# Mutating an antibody Fv against a 4Fe-4S ferredoxin-type protein

The target was a 4Fe-4S ferredoxin-type domain-containing protein from Bacteroidota, or possibly one domain of it. The site spanned loops, helices and strands, with a nonpolar patch, several lysines and a glutamate.

Target sequence: MVRSDLKKSYNQKQIFSDNTNKNVFPEINYSICKVCGICVKACTVGAITLLNKKVVINKEKCTKCSNCVEACPKNAIILN

The binder was an antibody Fv with a heavy chain (HC) and a light chain (LC).

Starting sequences: VH: EVQLLESGGGVVQPGGSLRLSCAASGFRIGRRRTNWVRQAPGRGLEWVSAIMNRNNNKYYADSVKGRFTISRDNSKNTLYLQMNSLRAEDTAVYYCAKYVFKVSPSDGGELKLYWGQGTLVTVSS VL: DIVMTQSPLSLPVTPGEPASISCRSSQSLVEGFESADLDWYLQKPGQSPQLLIYLDDDPASGVPDRFSGSGSGTDFTLKISRVEAEDVGVYYCMQLFSPPRTFGQGTRLEIK

All structures and binding outcomes here were computed, and none was measured. Numbering is sequential along each chain, not by an antibody scheme.

## Candidate 1: HC F27S/N53I

HC F27 in CDR-H1 had no stable target contact, and HC N53 in CDR-H2 only grazed target T44 and N67. Placed in the starting design, F27S/N53I left predicted binding about where it was. The binder shifted on the target, but neither new residue engaged it, suggesting that little had been lost. The starting design remained the running best.

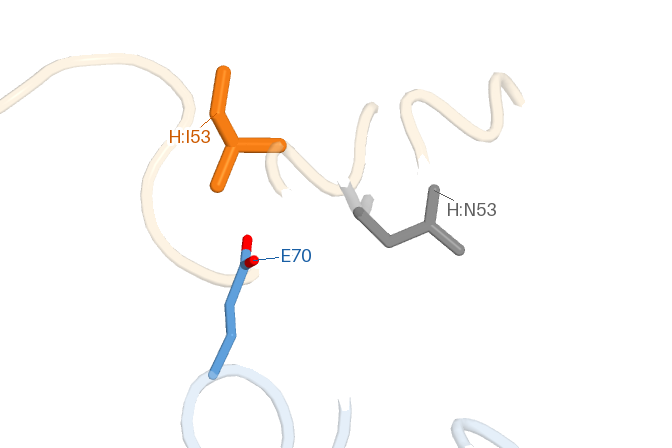
HC N53I near target E70, with the earlier binder overlaid on the new pose (old side chain gray, new orange, target blue). Here and below, any dashes link polar atoms that lie close in one sampled model; the discussion ignores those that don't recur across predictions.

## Candidate 2: LC F33M/F97E

LC F33 in CDR-L1 covered target V35, C36, G37, V40 and L50. LC F97 in CDR-L3 lay against target K41 and hydrogen-bonded to it through the backbone. Variant F33M/F97E showed a loss in predicted affinity and was dropped.

LC M33 no longer reached target V40. LC E97 kept the backbone bond but traded packing for a salt bridge with target K41, while LC L55 gained contact with target K34. An exposed ion pair may have been poor compensation for lost nonpolar contact, though either mutation could have been responsible.

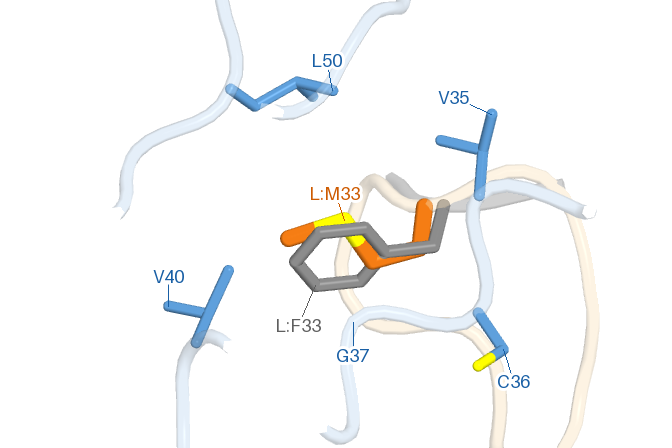
LC F33M with target V35, C36, G37, V40 and L50.

## Candidate 3: HC R28L/LC F97H

HC R28 in CDR-H1 made no lasting contact, whereas LC F97 rested on target K41. After R28L/F97H, modelled binding deteriorated sharply, and the pair was discarded. The pose moved, HC L28 stayed unengaged, and LC H97 kept the backbone bond to target K41 while replacing packing with hydrogen bonding. As in candidate 2, a polar residue may have suited the lysine's hydrocarbon stem poorly, but its effect was not isolated.

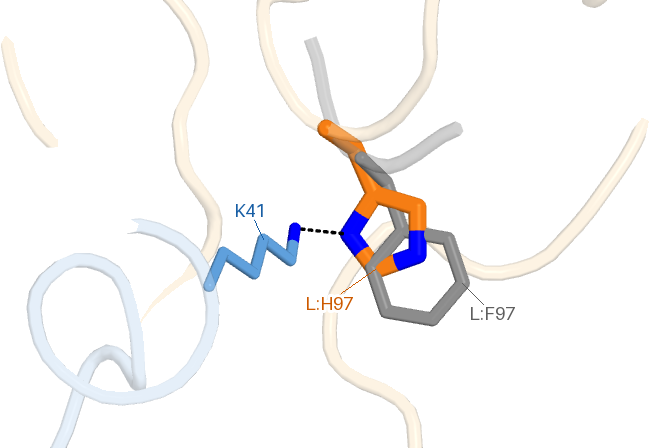
LC F97H beside target K41.

## Candidate 4: HC V100M/LC S35M

HC V100 in CDR-H3 had no regular target partner. LC S35 in CDR-L1 hydrogen-bonded to the backbones of target K34 and V35 and fitted against K34 and C36. Relative to the running best, V100M/S35M was predicted to strongly disfavor complex formation and was rejected. The binder could not be placed reliably, so no contacts were available to explain the loss.

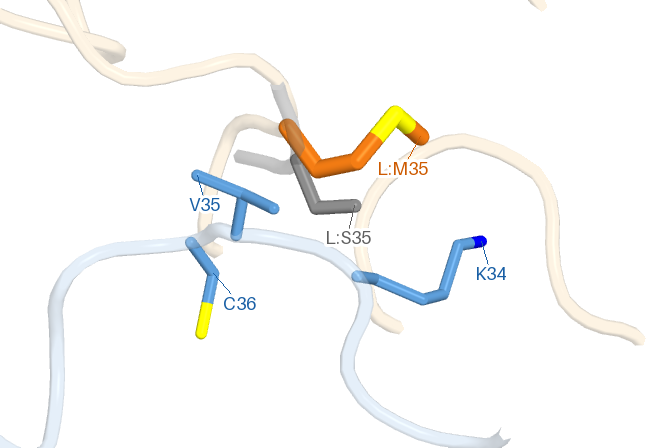
LC S35M with target K34, V35 and C36.

## Candidate 5: HC N55L/LC S35F

HC N55 in CDR-H2 brushed target T44, and LC S35 held the target loop from K34 to C36. The binder carrying N55L/S35F roughly matched the running best in predicted binding and was not adopted.

HC L55 grazed target T44 and N67. LC F35 lost the serine's hydrogen bonds but lay against target K34, as LC L55 now did. Packing may have offset the lost bonds, and bulk alone at LC 35 seemed unlikely to explain candidate 4.

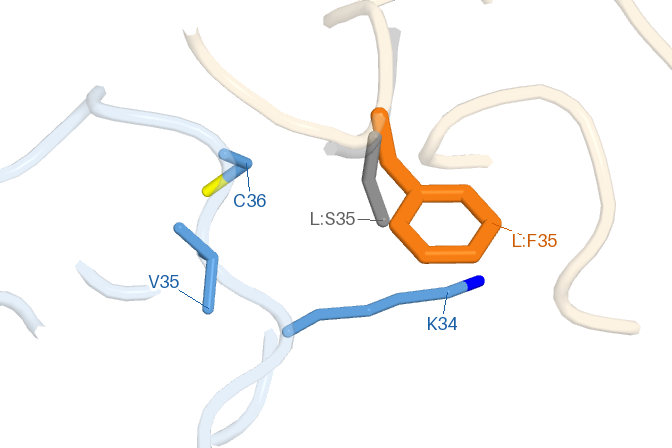
LC S35F with target K34, V35 and C36.

## Candidate 6: HC S104A/LC F97L

HC S104 in CDR-H3 lacked a stable contact, while LC F97 met target K41. In the running best, S104A/F97L left computed binding essentially unchanged and was not kept. LC L97 only skimmed target K41, but LC E31 formed a salt bridge with that lysine, and LC L55 met target K34. These contacts may have compensated, and a nonpolar residue at LC 97 seemed easier to accommodate than a polar one.

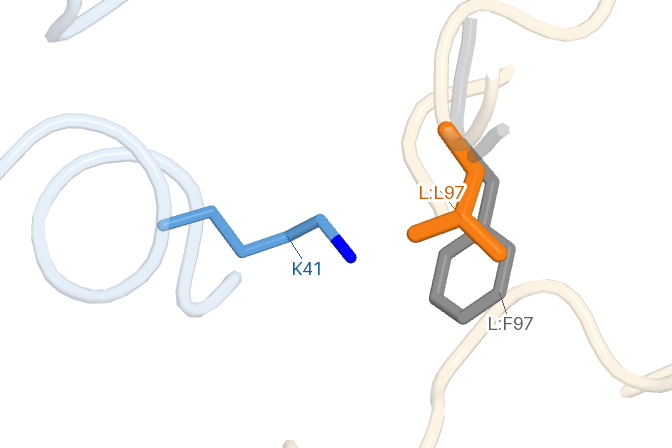
LC F97L beside target K41.

## Candidate 7: HC R31G/M52Y

HC R31 in CDR-H1 formed a salt bridge with target E70, and HC M52 in CDR-H2 had no persistent contact. Variant R31G/M52Y gave a gain in predicted affinity and became the running best.

HC G31 scarcely reached target E70, and HC Y52 found no stable partner, so their own contacts did not explain the gain. In the shifted pose, however, HC N53 hydrogen-bonded to target N67. Glycine's flexibility or tyrosine's bulk may have helped reseat the loops.

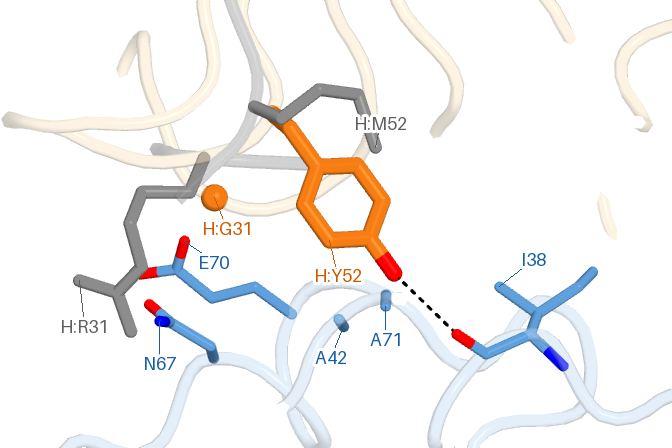
HC R31G/M52Y with target I38, A42, N67, E70 and A71, the earlier binder overlaid.

## Candidate 8: HC N57T/S104Y

Neither HC N57 in CDR-H2 nor HC S104 consistently touched the target. After N57T/S104Y, predicted binding remained comparable, and the running best stood. The pose shifted and HC R32 settled against target E70, but both mutated positions stayed unengaged, which probably explained the tolerance.

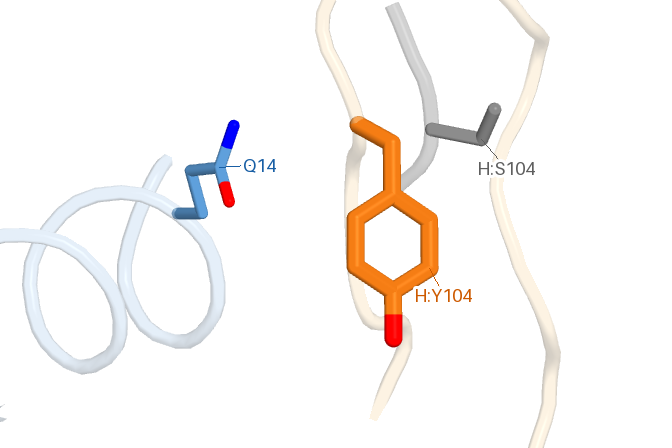
HC S104Y near target Q14, the earlier binder overlaid.

## Candidate 9: HC R33A/L113V

HC R33 in CDR-H1 lightly touched target I38, E70 and A71, while HC L113 in CDR-H3 had no firm contact. Relative to the running best, R33A/L113V was predicted to disfavor complex formation and was dropped. In the altered pose, HC A33 grazed target V2 and S4, and HC V113 remained unengaged. So little direct contact was lost that the cause was unclear, although smaller side chains may have supported the loops less well.

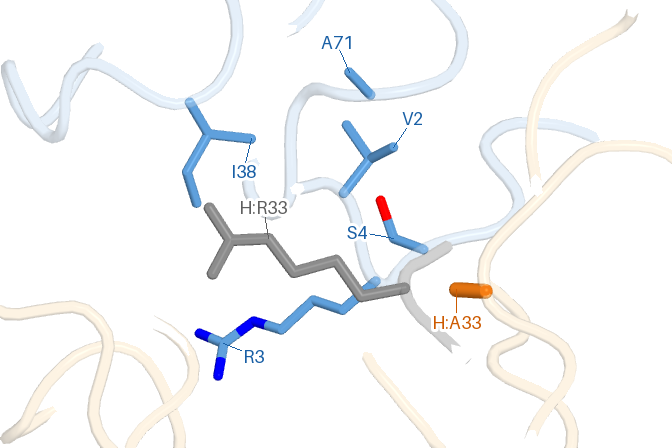
HC R33A with target V2, R3, S4, I38 and A71.

## Candidate 10: HC Y52F/N53M

HC Y52 had no stable partner, but HC N53 lay against target N67 and hydrogen-bonded to it. The binder carrying Y52F/N53M underperformed the running best in modelled binding and was set aside.

The pose rearranged around target E70, which gained packing from HC F52 and R33 and hydrogen bonds from the backbones of HC R33, M53 and R54. These apparently did not make up for losing the asparagine's bond to target N67, the tyrosine's hydroxyl, or both.

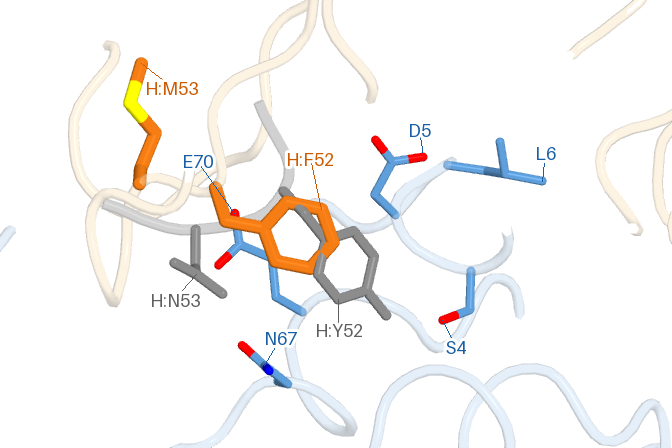
HC Y52F/N53M with target S4, D5, L6, N67 and E70, the earlier binder overlaid.

## Candidate 11: HC N53G/LC S35R

HC N53 bonded to target N67, and LC S35 to the backbone of target K34 and V35. Introducing N53G/S35R shifted predicted binding unfavorably, so the running best was retained.

The binder moved, and the backbone of HC G53 bonded to target E70 instead. LC R35 still touched target K34 and C36, but lost its hydrogen bonds and brought positive charge close to the lysine. Both repulsion and lost bonds were plausible causes. HC N53 may have been replaceable in candidate 1 because it was then hardly engaged.

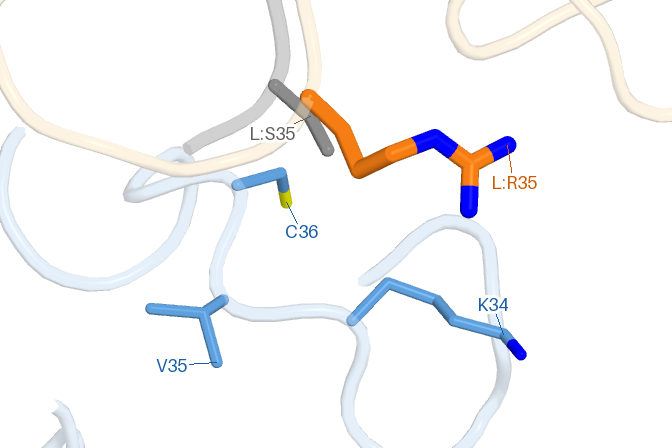
LC S35R with target K34, V35 and C36.

## Candidate 12: HC D107A/LC E34M

HC D107 in CDR-H3 had no lasting contact. LC E34 in CDR-L1 rested on target V35, their backbones hydrogen-bonded. Variant D107A/E34M showed a loss in computed affinity and was rejected. Although the pose changed, LC M34 preserved those interactions, and HC A107 brushed target R3. The contacts gave no clear explanation, but removing two negative charges may have weakened attraction to this lysine-rich target.

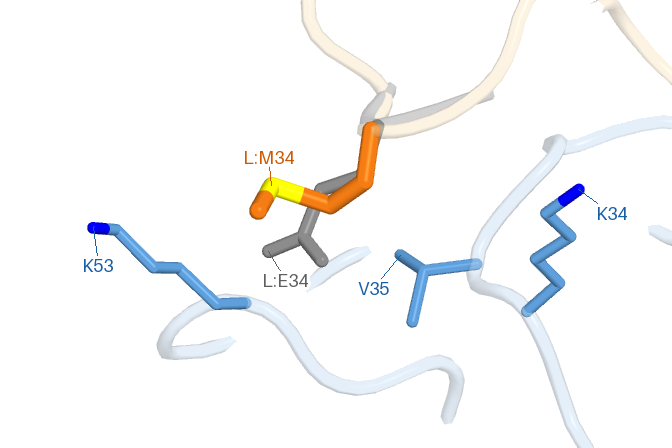
LC E34M with target K34, V35 and K53, the earlier binder overlaid.

## Candidate 13: HC N57T/LC F33Y

HC N57 was unengaged, while LC F33 covered target V35, C36, G37, V40 and L50. After N57T/F33Y, predicted binding remained comparable, and neither mutation was kept.

LC Y33 covered the same patch, suggesting that either ring fitted, and HC T57 stayed free. As the pose adjusted, HC N55 met target T44, HC P105 met target K7, and LC Y54 lost its packing against target K74.

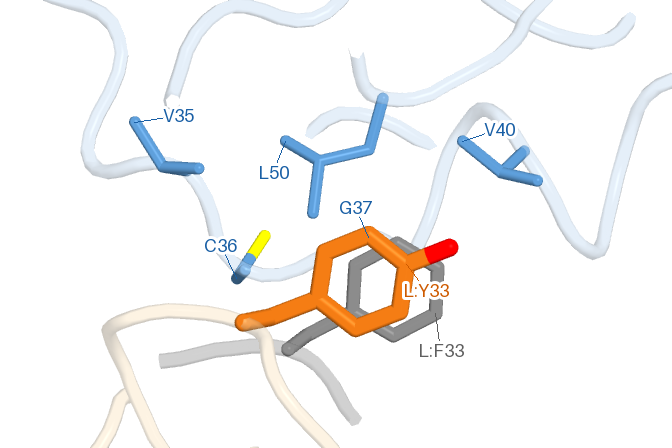
LC F33Y with target V35, C36, G37, V40 and L50.

## Candidate 14: HC R32N/F101T

HC R32 in CDR-H1 only grazed target E70, and HC F101 in CDR-H3 lay against target K74 and N75. Relative to the running best, R32N/F101T was predicted to leave complex formation largely unaffected and was not adopted. In a shifted pose, HC N32 hydrogen-bonded to target E70 and touched A71, while HC T101 retained only target N75. The gain in one loop may have balanced the loss in the other.

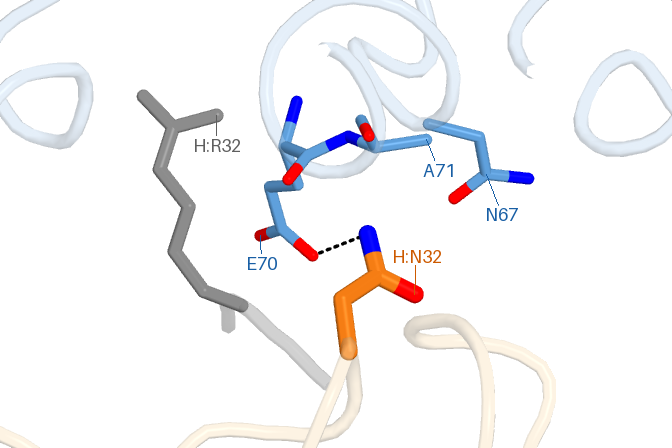
HC R32N with target N67, E70 and A71, the earlier binder overlaid.

## Candidate 15: HC Y52V/R54G

Neither HC Y52 nor HC R54, both in CDR-H2, held a stable contact in the running best. The binder carrying Y52V/R54G about matched it in predicted binding and did not replace it. The pose moved and HC R32 met target E70, while both new residues remained unengaged. Neither large side chain appeared essential in this background.

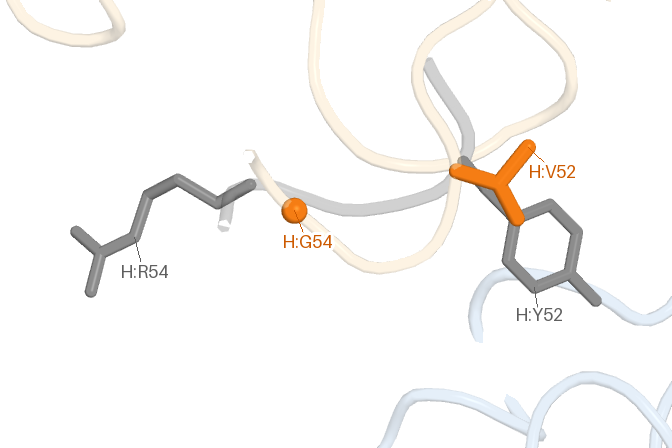
HC Y52V/R54G with the earlier binder overlaid and no target residue near enough to draw.

## Candidate 16: HC F101K/LC D37S

HC F101 contacted target K74 and N75, and LC D37 in CDR-L1 sat against target I38. Placed in the running best, F101K/D37S shifted predicted binding favorably and was carried forward.

LC S37 kept the contact with target I38 and added a hydrogen bond to the backbone of target C36, whereas HC K101 only brushed target N75. In the new pose, HC R33 hydrogen-bonded to target E70 and A71, and LC F97 lost its backbone bond to target K41. A neutral serine probably suited the nonpolar surroundings better than aspartate, but neither mutation was tested alone.

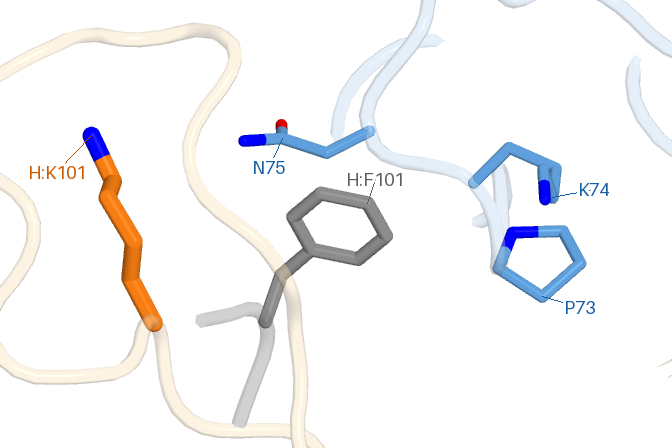
HC F101K with target P73, K74 and N75.

## The final design

The best design overall was candidate 16, which carried HC R31G/M52Y/F101K and LC D37S. It was predicted to bind better than the starting design, with moderate confidence in the modelled interface.

Final sequences: VH: EVQLLESGGGVVQPGGSLRLSCAASGFRIGGRRTNWVRQAPGRGLEWVSAIYNRNNNKYYADSVKGRFTISRDNSKNTLYLQMNSLRAEDTAVYYCAKYVKKVSPSDGGELKLYWGQGTLVTVSS VL: DIVMTQSPLSLPVTPGEPASISCRSSQSLVEGFESASLDWYLQKPGQSPQLLIYLDDDPASGVPDRFSGSGSGTDFTLKISRVEAEDVGVYYCMQLFSPPRTFGQGTRLEIK

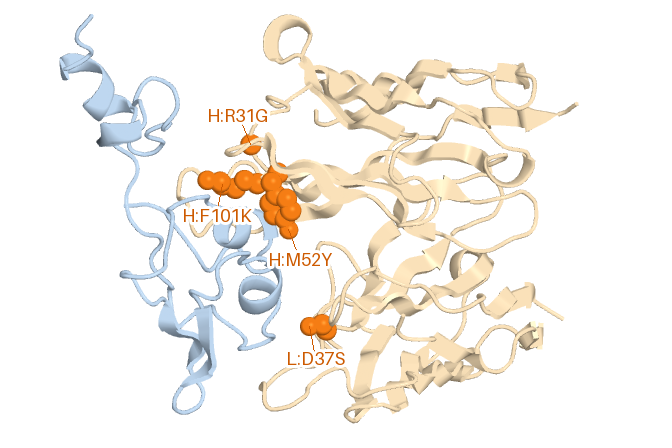
The final complex, with the target pale blue, the binder pale orange and the mutated side chains as orange spheres.

## What this target wants from a binder

The predictions favored a light chain anchored on the target's K34 to I38 segment. An aromatic ring at LC 33 covered the nonpolar patch, while LC E34, S35 and S37 hydrogen-bonded to the target backbone. LC Y54 and L55 lay against target P73 and K74, LC D57 paired with target K34, and LC D58 paired with both lysines, although these four positions were never varied. Beside target K41, candidates with phenylalanine or leucine at LC 97 fared best.

The heavy chain's placement was more variable. In the final model, HC R32, R33, N53, R54, N55 and Y59 supplied hydrogen bonds to the target between C65 and N75, several through the backbone. The predictions favored keeping HC R33 and N53, and tolerated changes at HC 57 and 104.

Because mutations always came in pairs, the warnings remained inferences. The predictions argued against positive charge at LC 35, polar residues at LC 97, and removing the acidic LC E34 and HC D107 together. Extra contacts or a new salt bridge did not by themselves ensure better predicted binding.